User: The target is a PepSY domain-containing protein from Synechococcales.

Target sequence: MATIALATALGLPAPTRADTTPDPARVVAQAPAPAITMQQAINTATEAVPGGRVIEIDLDREKGRVIWEALVESSTGRFEIYVDATTGQIVKKERDD

Starting minibinder: GPYNNRPANIRVVPEFRRIGRPAGAFRRASPVSRRMTLAQAAEIVQAVLREADRRGLDVRIRVRLNA

In silico complex, binder last:
Amino acid sequence: MATIALATALGLPAPTRADTTPDPARVVAQAPAPAITMQQAINTATEAVPGGRVIEIDLDREKGRVIWEALVESSTGRFEIYVDATTGQIVKKERDD
Amino acid sequence: GPYNNRPANIRVVPEFRRIGRPAGAFRRASPVSRRMTLAQAAEIVQAVLREADRRGLDVRIRVRLNA
């Protein structure tokens, strides 16, 4: 419905009619929205870095797996917190600088 | 609720890659950069995810928050 207008505004490739043809595997595996919202991922990452502030958050979707990657700045350094967008578990924490 | 969303300068940068490309670089799409709330940024992220899923693309969406 409004998908074409949004894709144009964001510079996404225009959809074709072939892109709307049901692929049985794709239709069955169509993923819902991430169970963990952006705000929830920000909250989780902030709790993982005392005194930290999230300055960037990336959503990575590869082969159906969805991960929030939060870059958290604090007085002790920058940290990257990876939050599984389905479970809300922190799957990795690493120093970024 | 705890979601008091004040508008801020937020930049959303979608990047796409065909699923299954082992070393392909993500292709950057046009960014959206304007005053918006975090909730509005999340809606953009959701719309990009739906479109990427519809087209069979992997996606990385960078959301820069006032930094």
């Amino acid at each position: 419905m409004a998908t074409i207008a949004l894709a144009t505004a964001l510079g996404l490739p225009a959809p074709t009619r072939a892109d709307t043809t049901p692929d049985p595997a794709r239709v069955v595996a169509q993923a819902p929205a991430p169970a963990i919202t952006m705000q929830q991922a920000i909250n989780t990452a902030t709790e993982a870095v005392p005194g930290g502030r999230v300055i960037e958050i990336d959503l990575d979707r590869e082969k159906g797996r969805v991960i929030w990657e939060a870059l958290v700045e604090s007085s002790t350094g920058r940290f990257e917190i990876y939050v599984d967008a389905t479970t809300g578990q922190i799957v990795k924490k690493e120093r970024d600088d | 609720g705890p979601y008091n969303n004040r508008p801020a300068n937020i930049r959303v940068v979608p990047e796409f890659r065909r699923i299954g490309r082992p070393a392909g670089a993500f292709r950057r799409a046009s960014p959206v950069s304007r005053r918006m709330t975090l909730a509005q940024a999340a809606e953009i992220v959701q719309a990009v995810l739906r479109e990427a899923d519809r087209r069979g693309l992997d996606v990385r969406i960078r959301v820069r928050l006032n930094a």

Model: Every structure and outcome here comes from computational prediction, with nothing measured in the lab.

User: The binder's helix residue L38 rests against target M38, Q39 and I42. What does L38M do?

Model: The modelled interface deteriorates, so the starting design remains the reference. Methionine reaches target M38 and I42 but loses Q39. Branched leucine probably fits this patch more snugly.

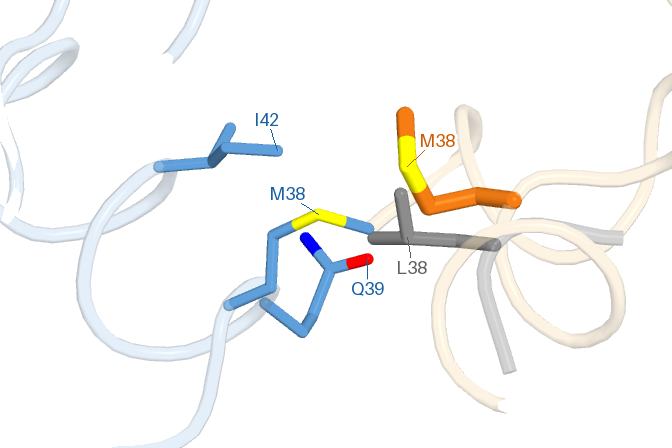
L38M beside target M38, Q39 and I42, with the old side chain gray, the new one orange and target residues blue. Here and below, any dashes link polar atoms that lie close in one sampled model; the discussion ignores those that don't recur across predictions.

User: And F16T+V63L? Binder F16 has no stable contact, while V63, on the third strand, touches target M38 and pairs backbones with I57.

Model: This mutant is far less likely to bind, by the model. Leucine keeps those contacts, though binder L57 loses a backbone hydrogen bond to target R61. Crowding at 63 or weaker folding without F16 could be responsible.

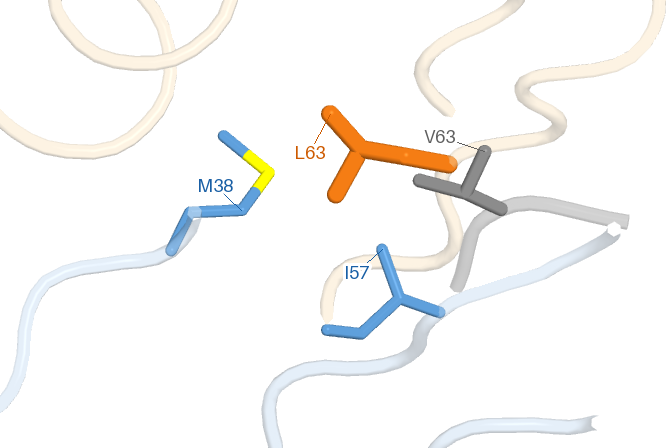
V63L with target M38 and I57.

User: What about R54E+I61N? Binder R54 grazes target R26, and I61 pairs backbones with target L59.

Model: The modelled interface deteriorates sharply. Both contacts persist, but binder D58 loses its hydrogen bond to the target K63 backbone. Polar asparagine may suit this strand poorly, although the charge reversal could also matter.

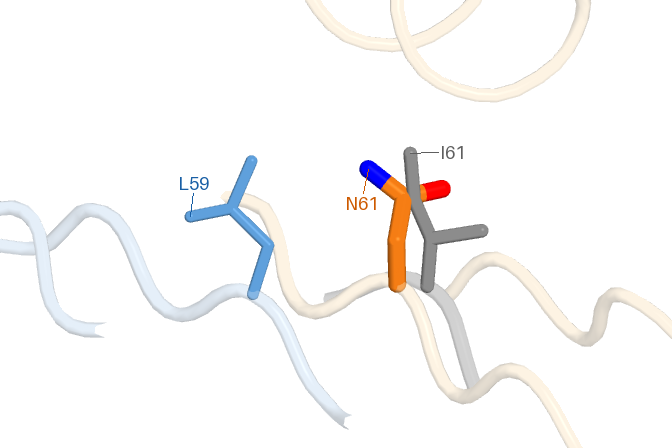
I61N with target L59.

User: F16G+R17Q changes the binder's first strand, where R17 forms a salt bridge with target E62. What happens?

Model: Binding becomes less likely, by the model. Neither new residue holds a contact, and the pose shifts: binder R18 takes over target E62, while contacts with target Q39, E56 and I57 are lost. The missing charge or glycine's flexibility might explain it.

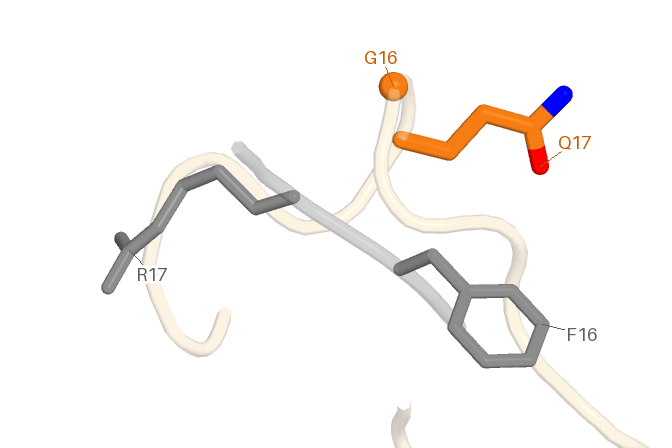
F16G+R17Q, with the old binder overlaid on the new pose and no target residue near enough to draw.

User: How does F16Y+R62K fare? Binder F16 makes no lasting contact, and R62 forms a salt bridge with target D58.

Model: The modelled interface holds level, and the reference stays. Tyrosine meets target L12 and P13, while lysine touches target D58 without the salt bridge. Gain and loss may cancel.

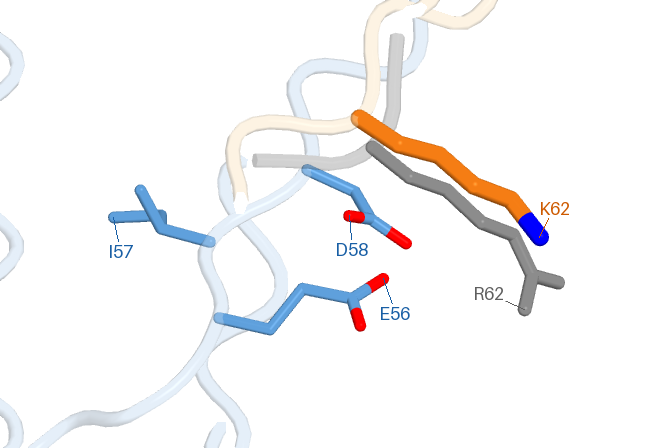
R62K with target E56, I57 and D58.

User: Binder V59 lies against target R61 and pairs with its backbone. What about V59H?

Model: By the model, it is much less likely to bind. Histidine adds a hydrogen bond to target R61, but binder L49 loses target L59. The larger, polar ring probably disrupts packing between helix and strand.

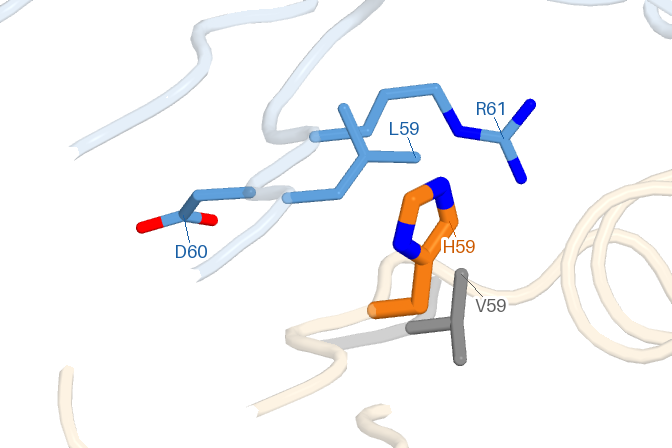
V59H with target L59, D60 and R61.

User: And R50S, at a binder helix position with no consistent target contact?

Model: The modelled interface improves, making this the reference. Serine brushes target Q30 and A31, and binder Q46 now meets target A33, although binder L57 loses its hydrogen bond to target R61. A small side chain may let the helix settle against the target's loop.

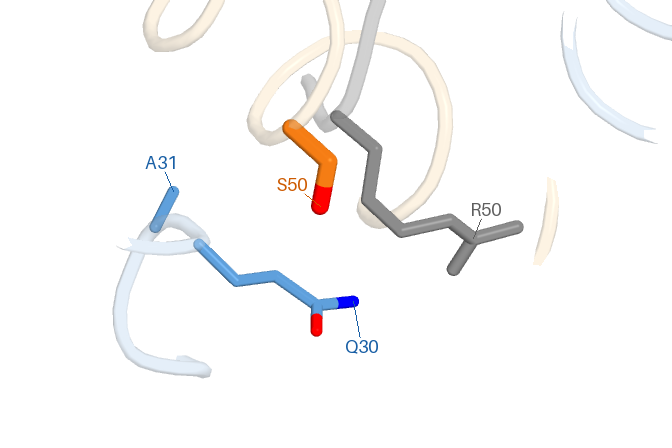
R50S with target Q30 and A31.

User: What about I61V+L65F? Binder I61 pairs with target L59, while L65 touches target V54 and I55 and pairs with the latter.

Model: This mutant is more likely to bind, by the model, and becomes the reference. Both pairings survive, and phenylalanine also reaches target I42, E56 and I57. The ring plausibly fills a largely hydrophobic patch, though valine's share is unknown.

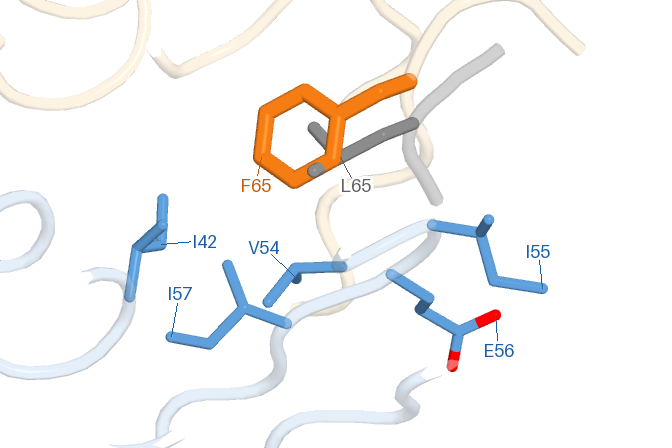
L65F with target I42, V54, I55, E56 and I57.

User: In R17K+V48A, binder R17 has the salt bridge to target E62, and helix residue V48 has no stable contact. What follows?

Model: The modelled interface improves, and both mutations join the reference. Lysine keeps the bridge, alanine makes no lasting contact, and binder L49 regains packing against target R61. Alanine may help the helix, but the contacts don't settle the cause.

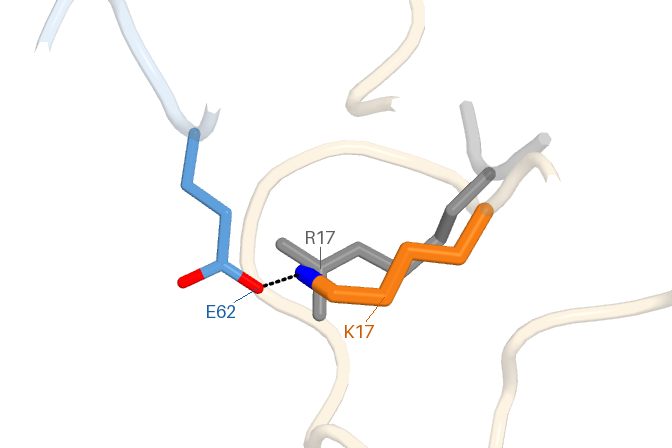
R17K with target E62.

User: And Q46F+V61A? Binder Q46 hydrogen-bonds to the target A31 backbone and touches A33, while V61 pairs with target L59.

Model: There is a large deterioration in the modelled interface. Phenylalanine loses the loop contacts, and although alanine still pairs, binder V63 loses target M38. Either the missing hydrogen bond or a cavity at 61 could be costly.

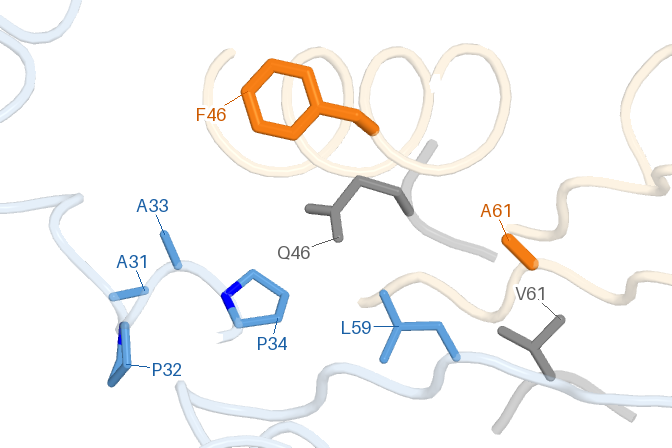
Q46F+V61A with target A31, P32, A33, P34 and L59.

User: Binder F65 covers target I42 and V54 through I57, pairing with I55. What does F65D do?

Model: It makes binding less likely, by the model. Aspartate only skims target R53 and I55, the pairing disappears, and binder R62 loses a salt bridge to target E56. This patch apparently prefers a hydrophobic partner.

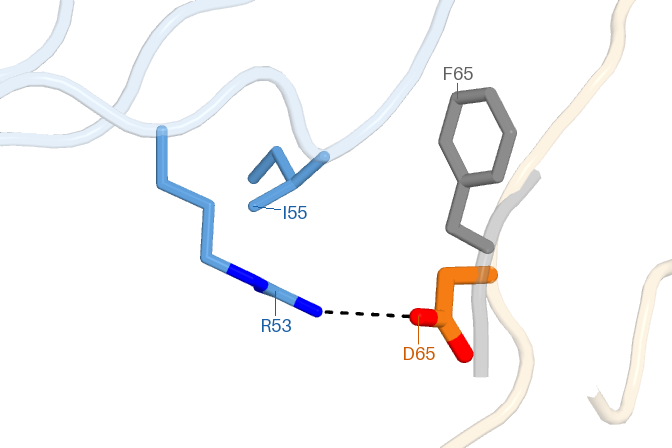
F65D with target R53 and I55, the old binder overlaid on the new pose.

User: What about L49Y? Binder L49 nestles against target P34, L59 and R61, with a backbone hydrogen bond to R61.

Model: The modelled interface deteriorates. Tyrosine additionally reaches target A31 and V66, but that hydrogen bond goes, as does the one from binder Q46 to target A31. The ring is probably too bulky.

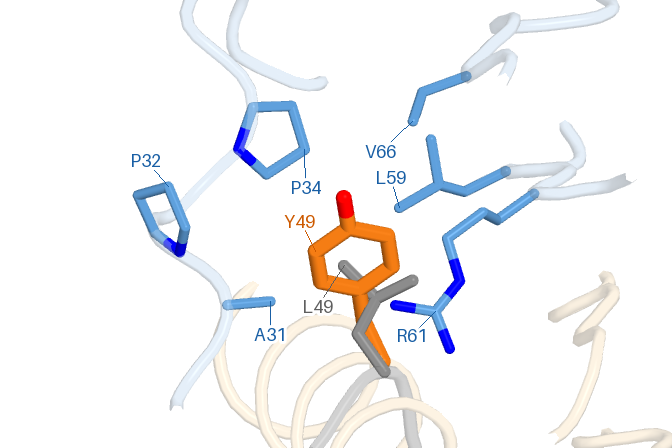
L49Y with target A31, P32, P34, L59, R61 and V66.

User: And D58Y+R62K? Binder D58 sits near the like-charged target E62 and hydrogen-bonds to the K63 backbone. Binder R62 bridges to target E56 and D58.

Model: The model rates this mutant less likely to bind. Tyrosine touches target E62 and K63 without the hydrogen bond, and lysine forms neither bridge. These losses may outweigh the relieved repulsion, but R62K was tolerated alongside F16Y, so its role is uncertain.

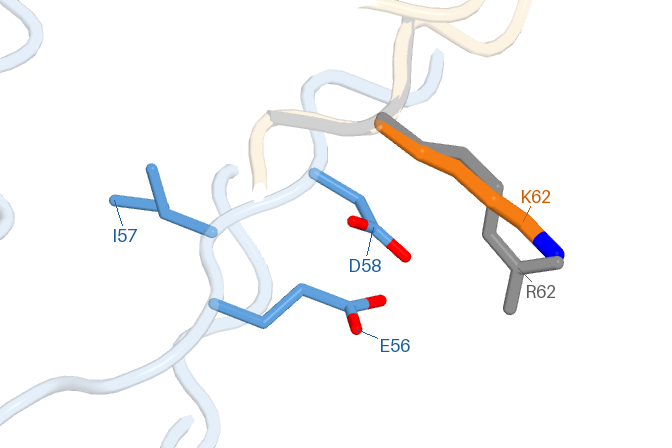
R62K with target E56, I57 and D58, the old binder overlaid on the new pose.

User: K17N+F65W alters the binder's bridge to target E62 and its ring over target I42 and V54 through I57. How does it fare?

Model: Here the modelled interface deteriorates. Asparagine loses the bridge. Tryptophan hydrogen-bonds to the target V54 backbone but gives up I42, E56 and the I55 pairing. Either mutation could account for the decline.

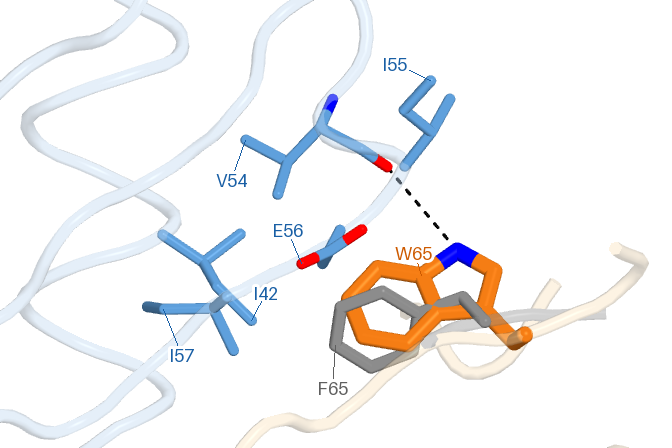
F65W with target I42, V54, I55, E56 and I57.

User: What about E51S? In the reference, this binder helix residue has no persistent target contact.

Model: By the model, binding is about as likely as before, so the reference stands. Serine makes no lasting contact either, suggesting the position contributes little.

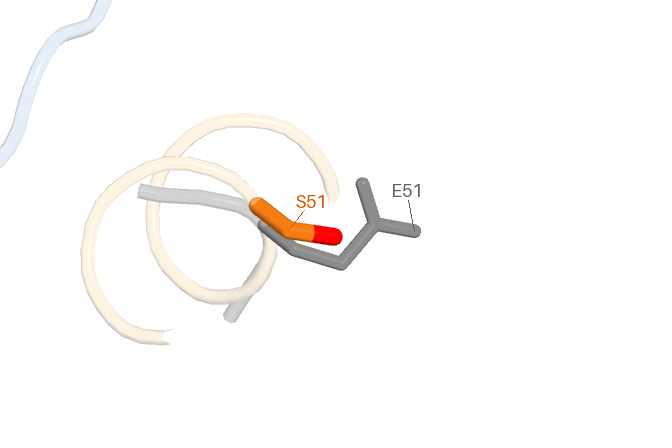
E51S, with no target residue near enough to draw.

User: And G1S+R60F? Binder G1 has no stable contact, while R60 lies against target D60.

Model: The modelled interface deteriorates. Serine hydrogen-bonds to target Q39 and phenylalanine touches target D58 and D60, but binder V59 and V63 lose packing against target R61 and M38, respectively. An aromatic ring may suit this acidic surface poorly, though the mutations aren't separated.

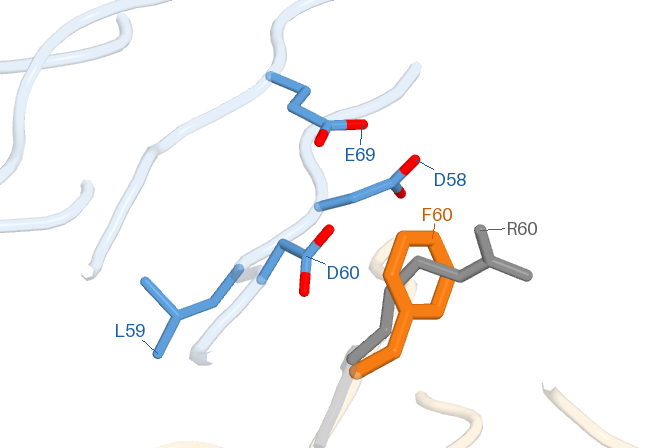
R60F with target D58, L59, D60 and E69.

User: Binder D53 touches target A31 and forms a salt bridge with target R61. What does D53E do?

Model: The modelled interface is essentially unchanged, and the reference is kept. Glutamate preserves both contacts, so charge seems to matter more than length.

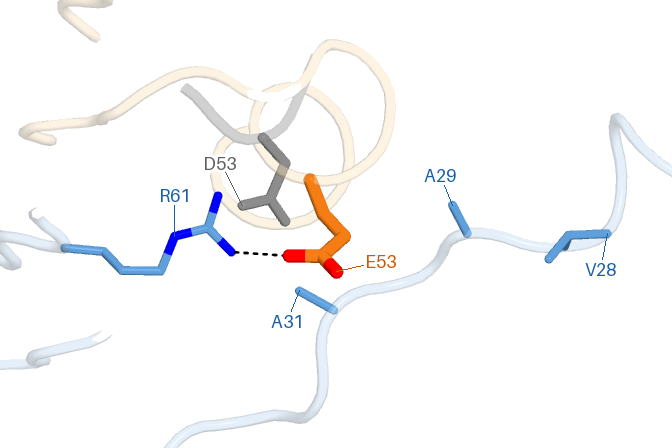
D53E with target V28, A29, A31 and R61.

User: Which design is best overall?

Model: The reference carrying R17K+V48A+R50S+I61V+L65F. Its modelled interface is confidently predicted and greatly improved over the start.

Final sequence: GPYNNRPANIRVVPEFKRIGRPAGAFRRASPVSRRMTLAQAAEIVQAALSEADRRGLDVRVRVRFNA

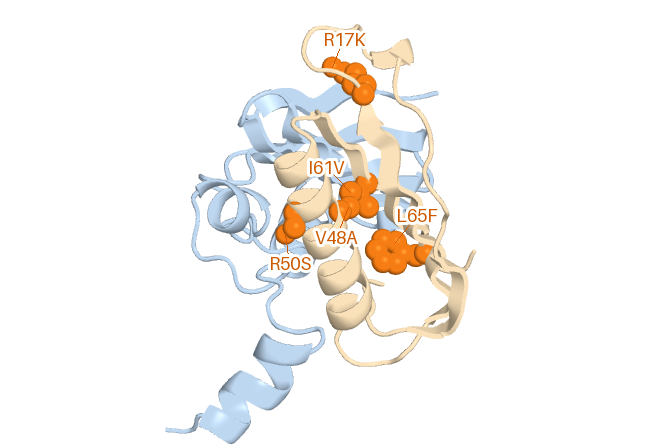
The final complex, with the target pale blue, the binder pale orange and side chains that differ from the start as orange spheres.

User: What does this target want from a binder?

Model: The predictions favor a strand whose positions 59, 61, 63 and 65 pair with target R61, L59, I57 and I55. Valine suits the first three, and phenylalanine the hydrophobic patch at 65. On the binder's helix, they favor L38, V45 and L49 against the surface around target M38, I42, L59 and P34, with Q46 and a small residue at 50 hydrogen-bonding to the target A31 backbone.

The favored designs also match charges: a basic residue at 17 for target E62, arginines at 60 and 62 along target E56, D58 and D60, and either acid at 53 for target R61.

The clearest things to avoid are methionine at 38, tyrosine at 49, histidine at 59 and aspartate at 65. Asparagine or alanine at 61, leucine at 63 and aromatics at 46, 58 or 60 are also suspect, though each appears only alongside another mutation.